# Replacements in a minibinder against a heme oxygenase

The target is a biliverdin-producing heme oxygenase from Qipengyuania, or possibly one domain of it.

Target sequence: MGELVVDDEAAYAEFLQIQWHARVGVENWLQERQVEAMPPHQTDLIARDLAALRCALPDNPPAFAPSAGADPMGTVWVLAGSSLGNRSLLKRLKKTGTALPTAFLSDPRMVQFWQDLRPALERPHSMPDDQAVLMAAQATFAHFQQVAMNTRVIEPA

Starting binder sequence: MSEDEEVEEIFEIAERVIKEVLEREYSREVRDKVRIIPMKPYRLLGVLVVGVQIVRRRRDIFSEEEKEELREILEKVNRRVIEELERR

The two are predicted to dock like this:
């Protein structure tokens, strides 16, 4: 069995800072687009967890600005789908016996939102308009990767 | 197979692929600066979407060459993980 990636407090705080830094711009963009099926905002939960770890929030979170043709449903899907990885990570953290704050990882609202969303988006690609959805999903993944490479992480107080 | 068992299997595959790629392909400096976390692959409109996240050490600053090397690592990891999962 490989080592757990975020099994210590410092790695977990870095993970949360990167998640917060990436999600601020994404949640703002979805708000500006006024999507009908808005996912739960999770940046306040991440901020609560970081405060419990005595970590400040990284300043100056980058904007999310996908190309004009991107359909925000792809971005919604990426955020909602992240709940599966969060639940897996939460389960691994609980196995270590570590008492870390997990409001973000355990958010039941996003789990329910994902379950409600899946039937519409787990169908085969069959329409030209679906490309705009796929484009937004790819842009969202790229945004998280860029944030992870560029974020200056803040040490706990 | 339960959802939790599937996710654990995906982590094991991705960790093996990541280790192979990092040990064989890329500079020790980049390897020492990153941890890569696999996300559960699933289908969006029929397309298999595989994601990974970068977890890095807090003090690390990447040069532009290191950022490009990391992008190549992520692409190779994603491709290899998809290939392994599709064999199942």
């Amino acid at each position: 069995m490989g080592e757990l990636v975020v099994d210590d407090e410092a790695a977990y705080a870095e993970f949360l800072q990167i998640q917060w830094h990436a999600r601020v711009g994404v949640e703002n963009w979805l708000q500006e687009r006024q999507v009908e099926a808005m996912p739960p905002h999770q940046t306040d939960l991440i901020a609560r967890d970081l405060a419990a770890l005595r970590c400040a929030l990284p300043d100056n979170p980058p904007a999310f600005a996908p190309s004009a043709g991107a359909d925000p449903m792809g971005t919604v899907w990426v955020l909602a789908g992240s709940s599966l990885g969060n639940r897996s990570l939460l389960k691994r953290l609980k196995k270590t016996g570590t008492a870390l704050p997990t409001a973000f990882l355990s958010d039941p609202r996003m789990v329910q939102f994902w379950q409600d969303l899946r039937p519409a988006l787990e169908r085969p690609h069959s329409m030209p308009d679906d490309q705009a959805v796929l484009m937004a999903a790819q842009a969202t993944f790229a945004h998280f990767q860029q944030v992870a490479m560029n974020t200056r992480v803040i040490e706990p107080a | 197979m339960s959802e939790d068992e599937e996710v654990e299997e995906i982590f094991e595959i991705a960790e093996r692929v990541i280790k192979e790629v990092l040990e064989r392909e890329y500079s020790r400096e980049v390897r020492d600066k990153v941890r890569i976390i696999p996300m559960k692959p699933y289908r969006l409109l029929g397309v298999l979407v595989v994601g990974v996240q970068i977890v890095r050490r807090r003090r690390d600053i990447f040069s532009e060459e290191e950022k490009e090397e990391l992008r190549e690592i992520l692409e190779k990891v994603n491709r290899r993980v998809i290939e392994e999962l599709e064999r199942r």

Every structure and binding outcome here is a computed prediction, not a measurement.

Step 1. Q: Only predicted improvements are kept. Does changing the binder's valine 7 to alanine, phenylalanine 11 to leucine and arginine 59 to phenylalanine qualify? A: It doesn't; modelled binding is flat. These first-helix and loop replacements have no contacts to compare, since neither design docks reliably. The starting design remains the baseline.

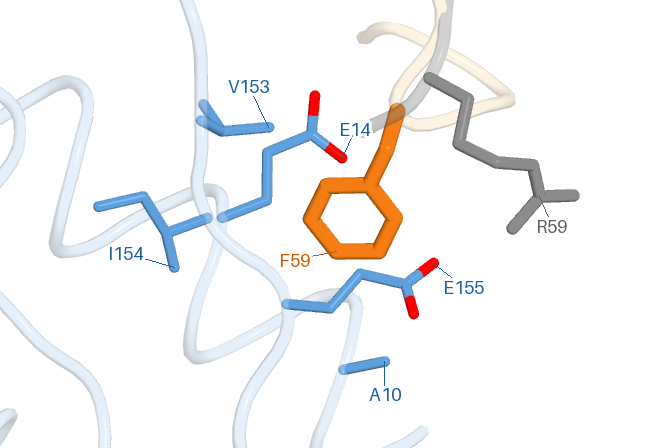
Arginine 59 to phenylalanine near target Glu14 and Glu155, with the old side chain gray, the new one orange and target residues blue. Each close-up shows one of several predicted models, with close polar atoms joined by dashes; a bond that most other predictions lack is treated as absent in the text.

Step 2. Q: Would leucine 44 to glutamine be a predicted gain or loss? A: A loss. The first strand trades a hydrophobic side chain for a polar one, but without a trustworthy pose the cause is uncertain.

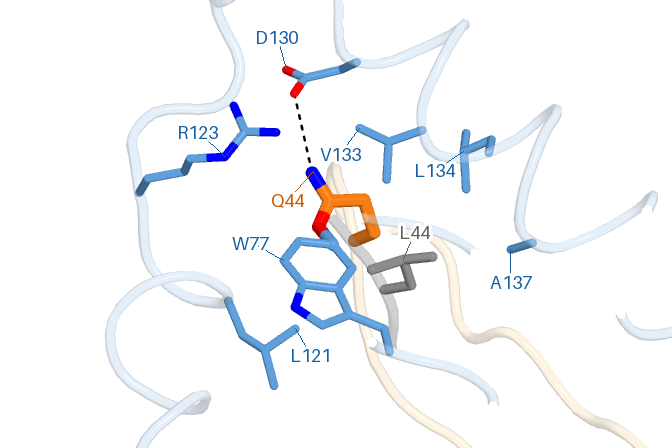
Leucine 44 to glutamine, with target Trp77, Val133 and Leu134.

Step 3. Q: True or false: glutamate 8 to aspartate with tyrosine 42 to phenylalanine weakens predicted binding. A: False; it is roughly equal. A first-helix acid shortens and a first-strand ring loses its hydroxyl, leaving the docking unresolved. Neither replacement is kept.

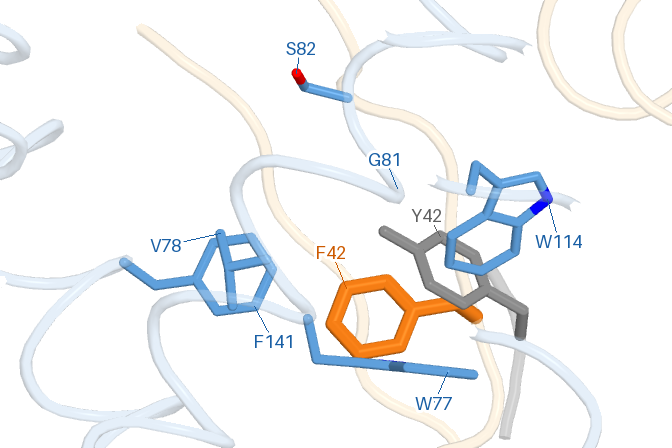
Tyrosine 42 to phenylalanine, with target Trp77, Trp114 and Phe141.

Step 4. Q: Is predicted binding lost with leucine 45 to serine? A: Yes, it declines. The loop after the first strand gives up nonpolar surface, though no dependable contacts show whether that is why.

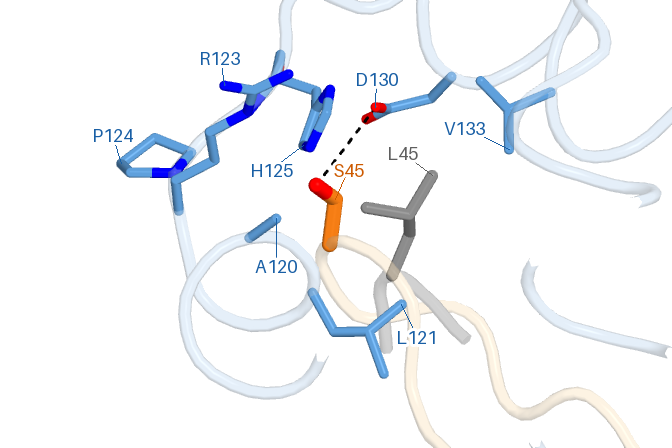
Leucine 45 to serine, with target Leu121, His125 and Val133.

Step 5. Q: Is leucine 44 to phenylalanine neutral for modelled binding? A: No, it's detrimental. The pose is still uncertain, but since glutamine also fares worse, shape may matter here as well as hydrophobicity.

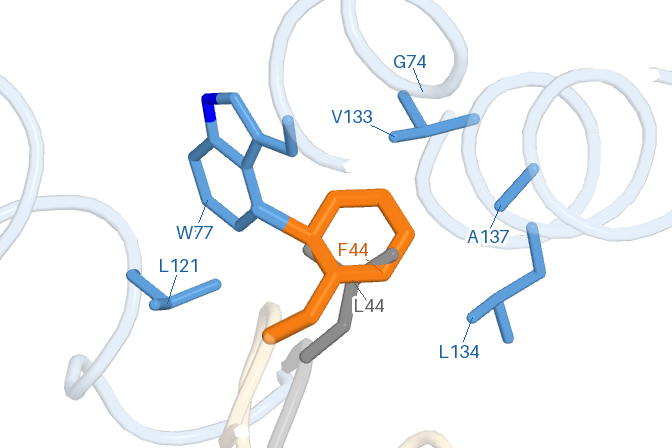
Leucine 44 to phenylalanine, with target Trp77, Leu121 and Leu134.

Step 6. Q: Does valine 52 to leucine with lysine 67 to phenylalanine qualify as a predicted improvement? A: It doesn't; modelled binding goes down. With no settled pose, the blame cannot be divided between the second strand's longer side chain and the third helix's lost charge.

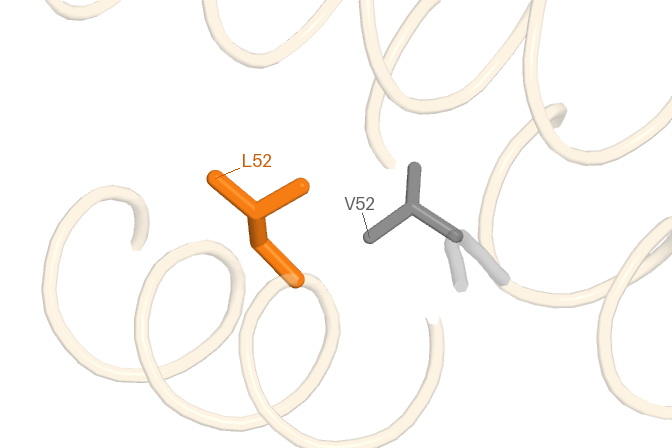
Valine 52 to leucine, with the old binder laid onto the new pose and no target residue near enough to draw.

Step 7. Q: Would glutamate 15 to threonine with leucine 45 to phenylalanine be a predicted gain or loss? A: Neither one. The first helix loses a charge and the loop stays hydrophobic. Docking remains uncertain, and the baseline stands.

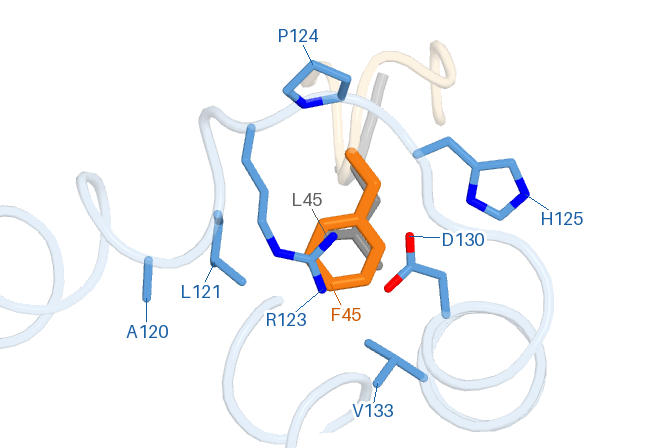
Leucine 45 to phenylalanine, with target Leu121, Pro124 and His125.

Step 8. Q: True or false: glutamate 15 to leucine, arginine 56 to glutamine and asparagine 78 to tyrosine together weaken predicted binding. A: True. The replacements span the first helix, second strand and third helix, and no reliable contacts single one out.

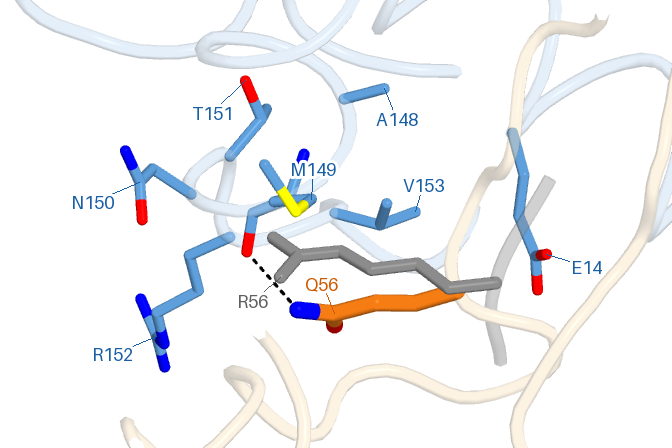
Arginine 56 to glutamine, with target Glu14, Thr151 and Arg152.

Step 9. Q: Is predicted binding lost with leucine 45 to glutamate plus leucine 70 to phenylalanine? A: Yes, it declines, again without a credible pose. A charge in the loop may be unwelcome, but the bulkier third-helix residue could equally be responsible.

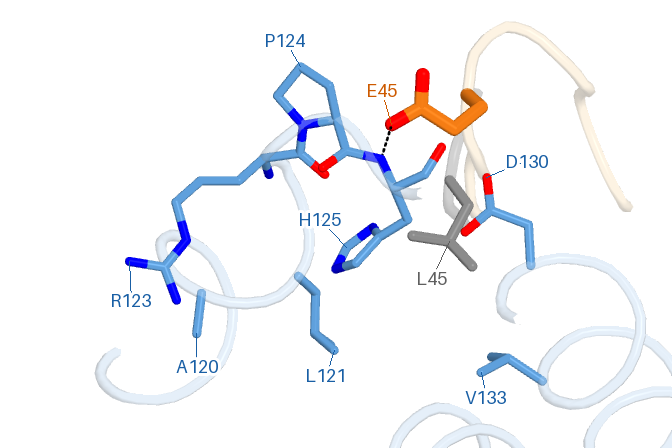
Leucine 45 to glutamate, with target Arg123, His125 and Asp130.

Step 10. Q: Is lysine 40 to serine with isoleucine 61 to glutamate neutral for modelled binding? A: No, it's greatly beneficial, and the binder now docks convincingly. In the first strand, Ser40 hydrogen-bonds to the backbone of target Ser82 and rests against target Phe141, where a long, charged lysine plausibly fits poorly. Binder Glu61, in a loop, forms a salt bridge with target Arg152, which isoleucine cannot do. The pair shares the credit and enters the baseline.

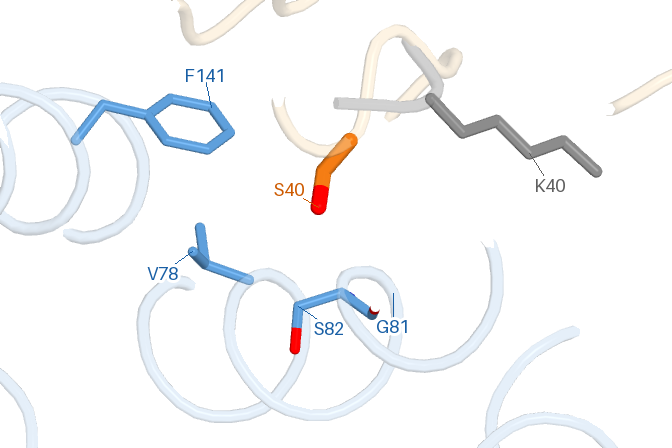
Lysine 40 to serine beside target Ser82 and Phe141, with the old binder laid onto the new pose.

Step 11. Q: Does glutamate 15 to arginine qualify as a predicted improvement? A: It doesn't; modelled binding is flat. This first-helix position gives up a salt bridge with target Arg92 and only grazes target Leu4 and Ser88. New contacts may compensate: binder Glu8 and Phe11 reach target Ser88, and binder Met39 meets target Phe15. Glutamate stays.

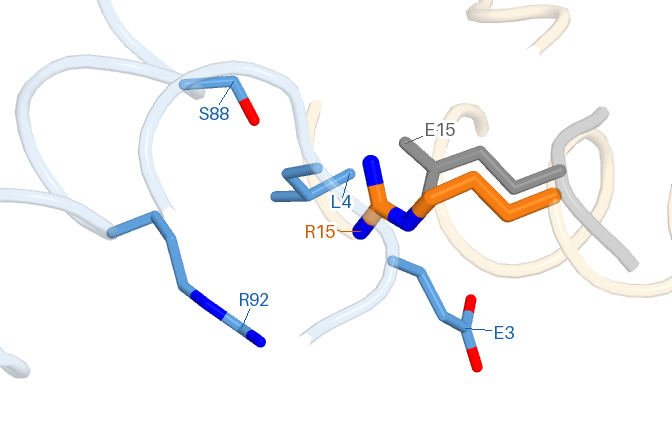
Glutamate 15 to arginine, with target Leu4, Ser88 and Arg92.

Step 12. Q: Would leucine 45 to tryptophan be a predicted gain or loss? A: A loss. Leucine nestles against target Leu121, Arg123, His125, Asp130 and Val133, while its backbone pairs with those of Leu121 and His125. Tryptophan keeps the packing, reaches target Trp77 and hydrogen-bonds to the backbone of target Ala120. However, the backbone pairing disappears, as does that of binder Gly46 with target Arg123. The large ring probably pushes the loop out of position.

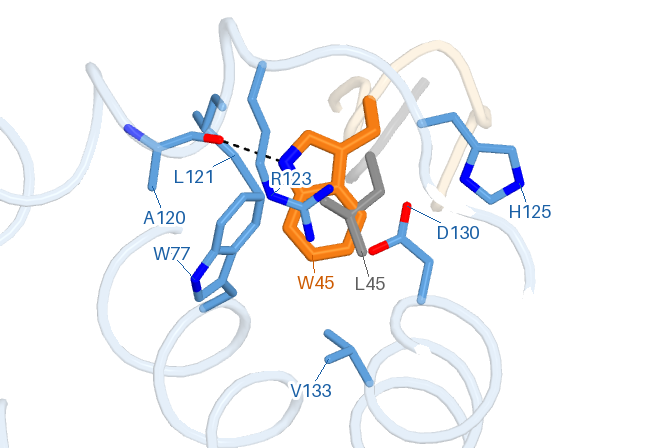
Leucine 45 to tryptophan, with target Trp77, Ala120, Leu121 and His125.

Step 13. Q: True or false: valine 52 to alanine weakens predicted binding. A: True, by a large margin, and the binder no longer docks reliably. Valine's only contact is a hydrogen bond from its backbone to target Gln145, which alanine could also make, so contacts don't explain the drop. Valine's branching favors strands and may support the fold, which would also fit leucine's result in step 6.

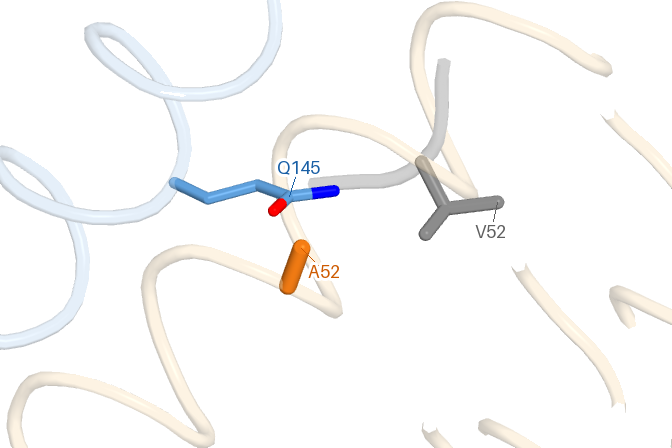
Valine 52 to alanine near target Gln145, with the variant laid onto the earlier design's pose.

Step 14. Q: Is predicted binding lost with proline 41 to valine? A: No, it's gained. Neither residue touches the target steadily, but binder Met39 now pairs its backbone with that of target Gly85, Ser40 meets target Gly81, and Phe11 meets target Ser88. Valine restores the backbone NH that proline lacks and may let the first strand settle better. It joins the baseline.

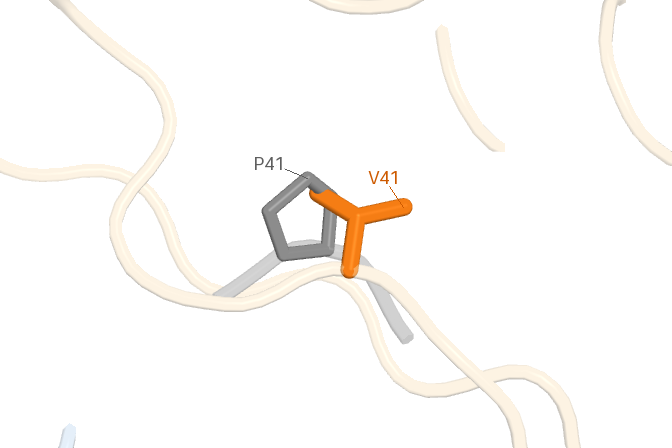
Proline 41 to valine, with no target residue near enough to draw.

Step 15. Q: Is leucine 45 to asparagine neutral for modelled binding? A: No, it's detrimental. Asparagine hydrogen-bonds to target Asp130 but forfeits leucine's packing and its backbone pairing with target Leu121 and His125. Binder Leu44 also leaves target Leu121, and Val49 leaves target Trp77. A polar bond seems a poor substitute for a snug hydrophobic fit.

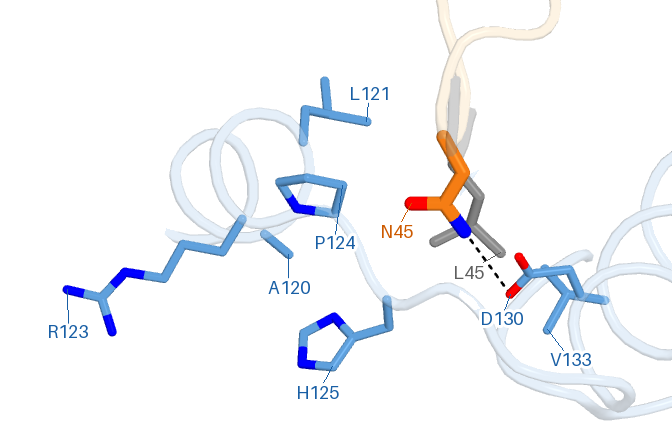
Leucine 45 to asparagine, with target Leu121, His125 and Asp130.

Step 16. Q: Do glutamate 8 to aspartate, lysine 19 to glutamate and tyrosine 42 to phenylalanine together qualify as a predicted improvement? A: They qualify; modelled binding goes up. Binder Asp8 keeps the salt bridge with target Lys91, and Glu19, in the same helix, brushes target Met1 and Gly2. Where tyrosine meets only target Trp114, Phe42 also reaches Trp77, Gly81, Leu84 and Arg118, perhaps seating better without a hydroxyl. Binder Leu45 adds backbone pairing with target Glu122, though the contacts gained in step 14 vanish. All three replacements enter the baseline, and none can be credited alone: step 3 tests two of them, but on a different baseline.

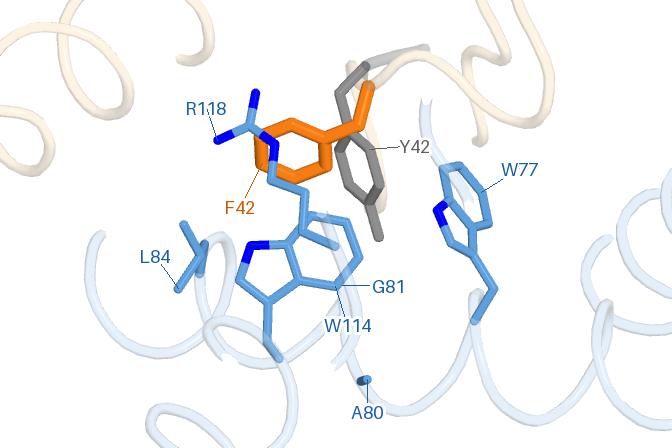
Tyrosine 42 to phenylalanine, with target Trp77, Leu84, Trp114 and Arg118.

Step 17. Q: Would leucine 44 to histidine be a predicted gain or loss? A: A loss. Leucine lies against target Trp77, Val133 and Leu134. Histidine keeps Trp77 but otherwise turns to hydrogen-bond with target His125 and the Leu121 backbone. The pose shifts, pulling binder Phe42 from target Leu84 and Arg118 and breaking binder Leu45's backbone pairing with Leu121. Taken with glutamine and phenylalanine, this suggests a site suited to a medium-sized aliphatic side chain.

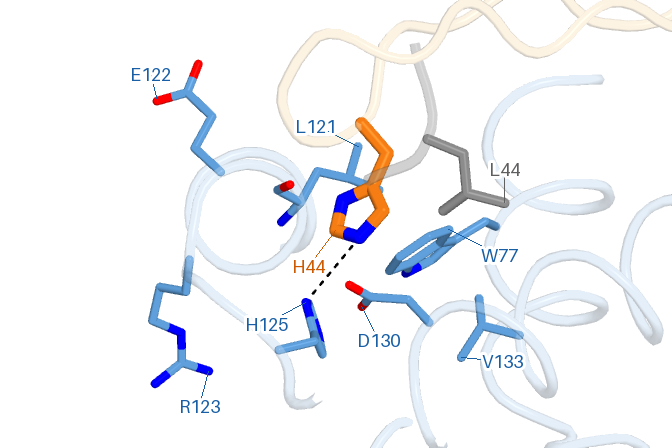
Leucine 44 to histidine, with target Trp77, Leu121, His125 and Val133.

The best design comes from step 16. It carries Asp8, Glu19, Ser40, Val41, Phe42 and Glu61, and is predicted to bind far better than the start.

Final binder sequence: MSEDEEVDEIFEIAERVIEEVLEREYSREVRDKVRIIPMSVFRLLGVLVVGVQIVRRRRDEFSEEEKEELREILEKVNRRVIEELERR

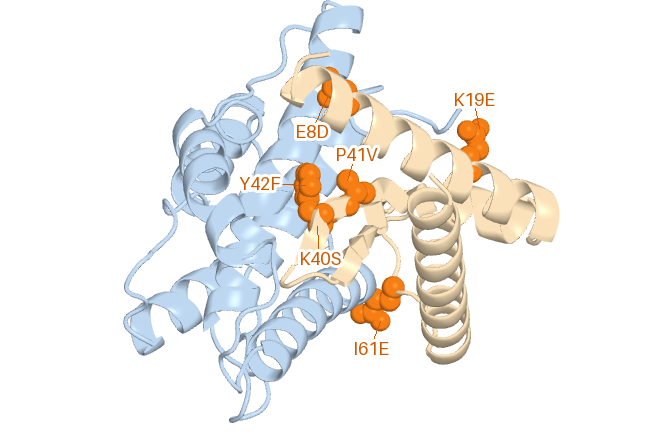
The final complex, with the target pale blue, the binder pale orange and side chains that differ from the start as orange spheres.

For this target, the predictions favor a hydrophobic strand and loop. Binder Phe42 sits by target Trp77 and Trp114, Leu44 by Trp77, Val133 and Leu134, and Leu45 along target residues 121 to 125, where its backbone also pairs. Binder Met39 and Val49 cover target Phe141, while Phe62 and Leu70 meet target Met149, though these contacts are not tested individually.

The predictions also favor valine at binder positions 41 and 52, probably for strand shape, and a small serine at 40 together with glutamate at 61 facing target Arg152. Binder acids at 3, 4, 8 and 15 pair with target Arg118, Arg87, Lys91 and Arg92, although position 15 tolerates arginine.

They argue against polar or aromatic residues at binder position 44, polar residues or tryptophan at 45, proline at 41 and alanine at 52. At 44 and 45, new hydrogen bonds do not make up for losing leucine's fit.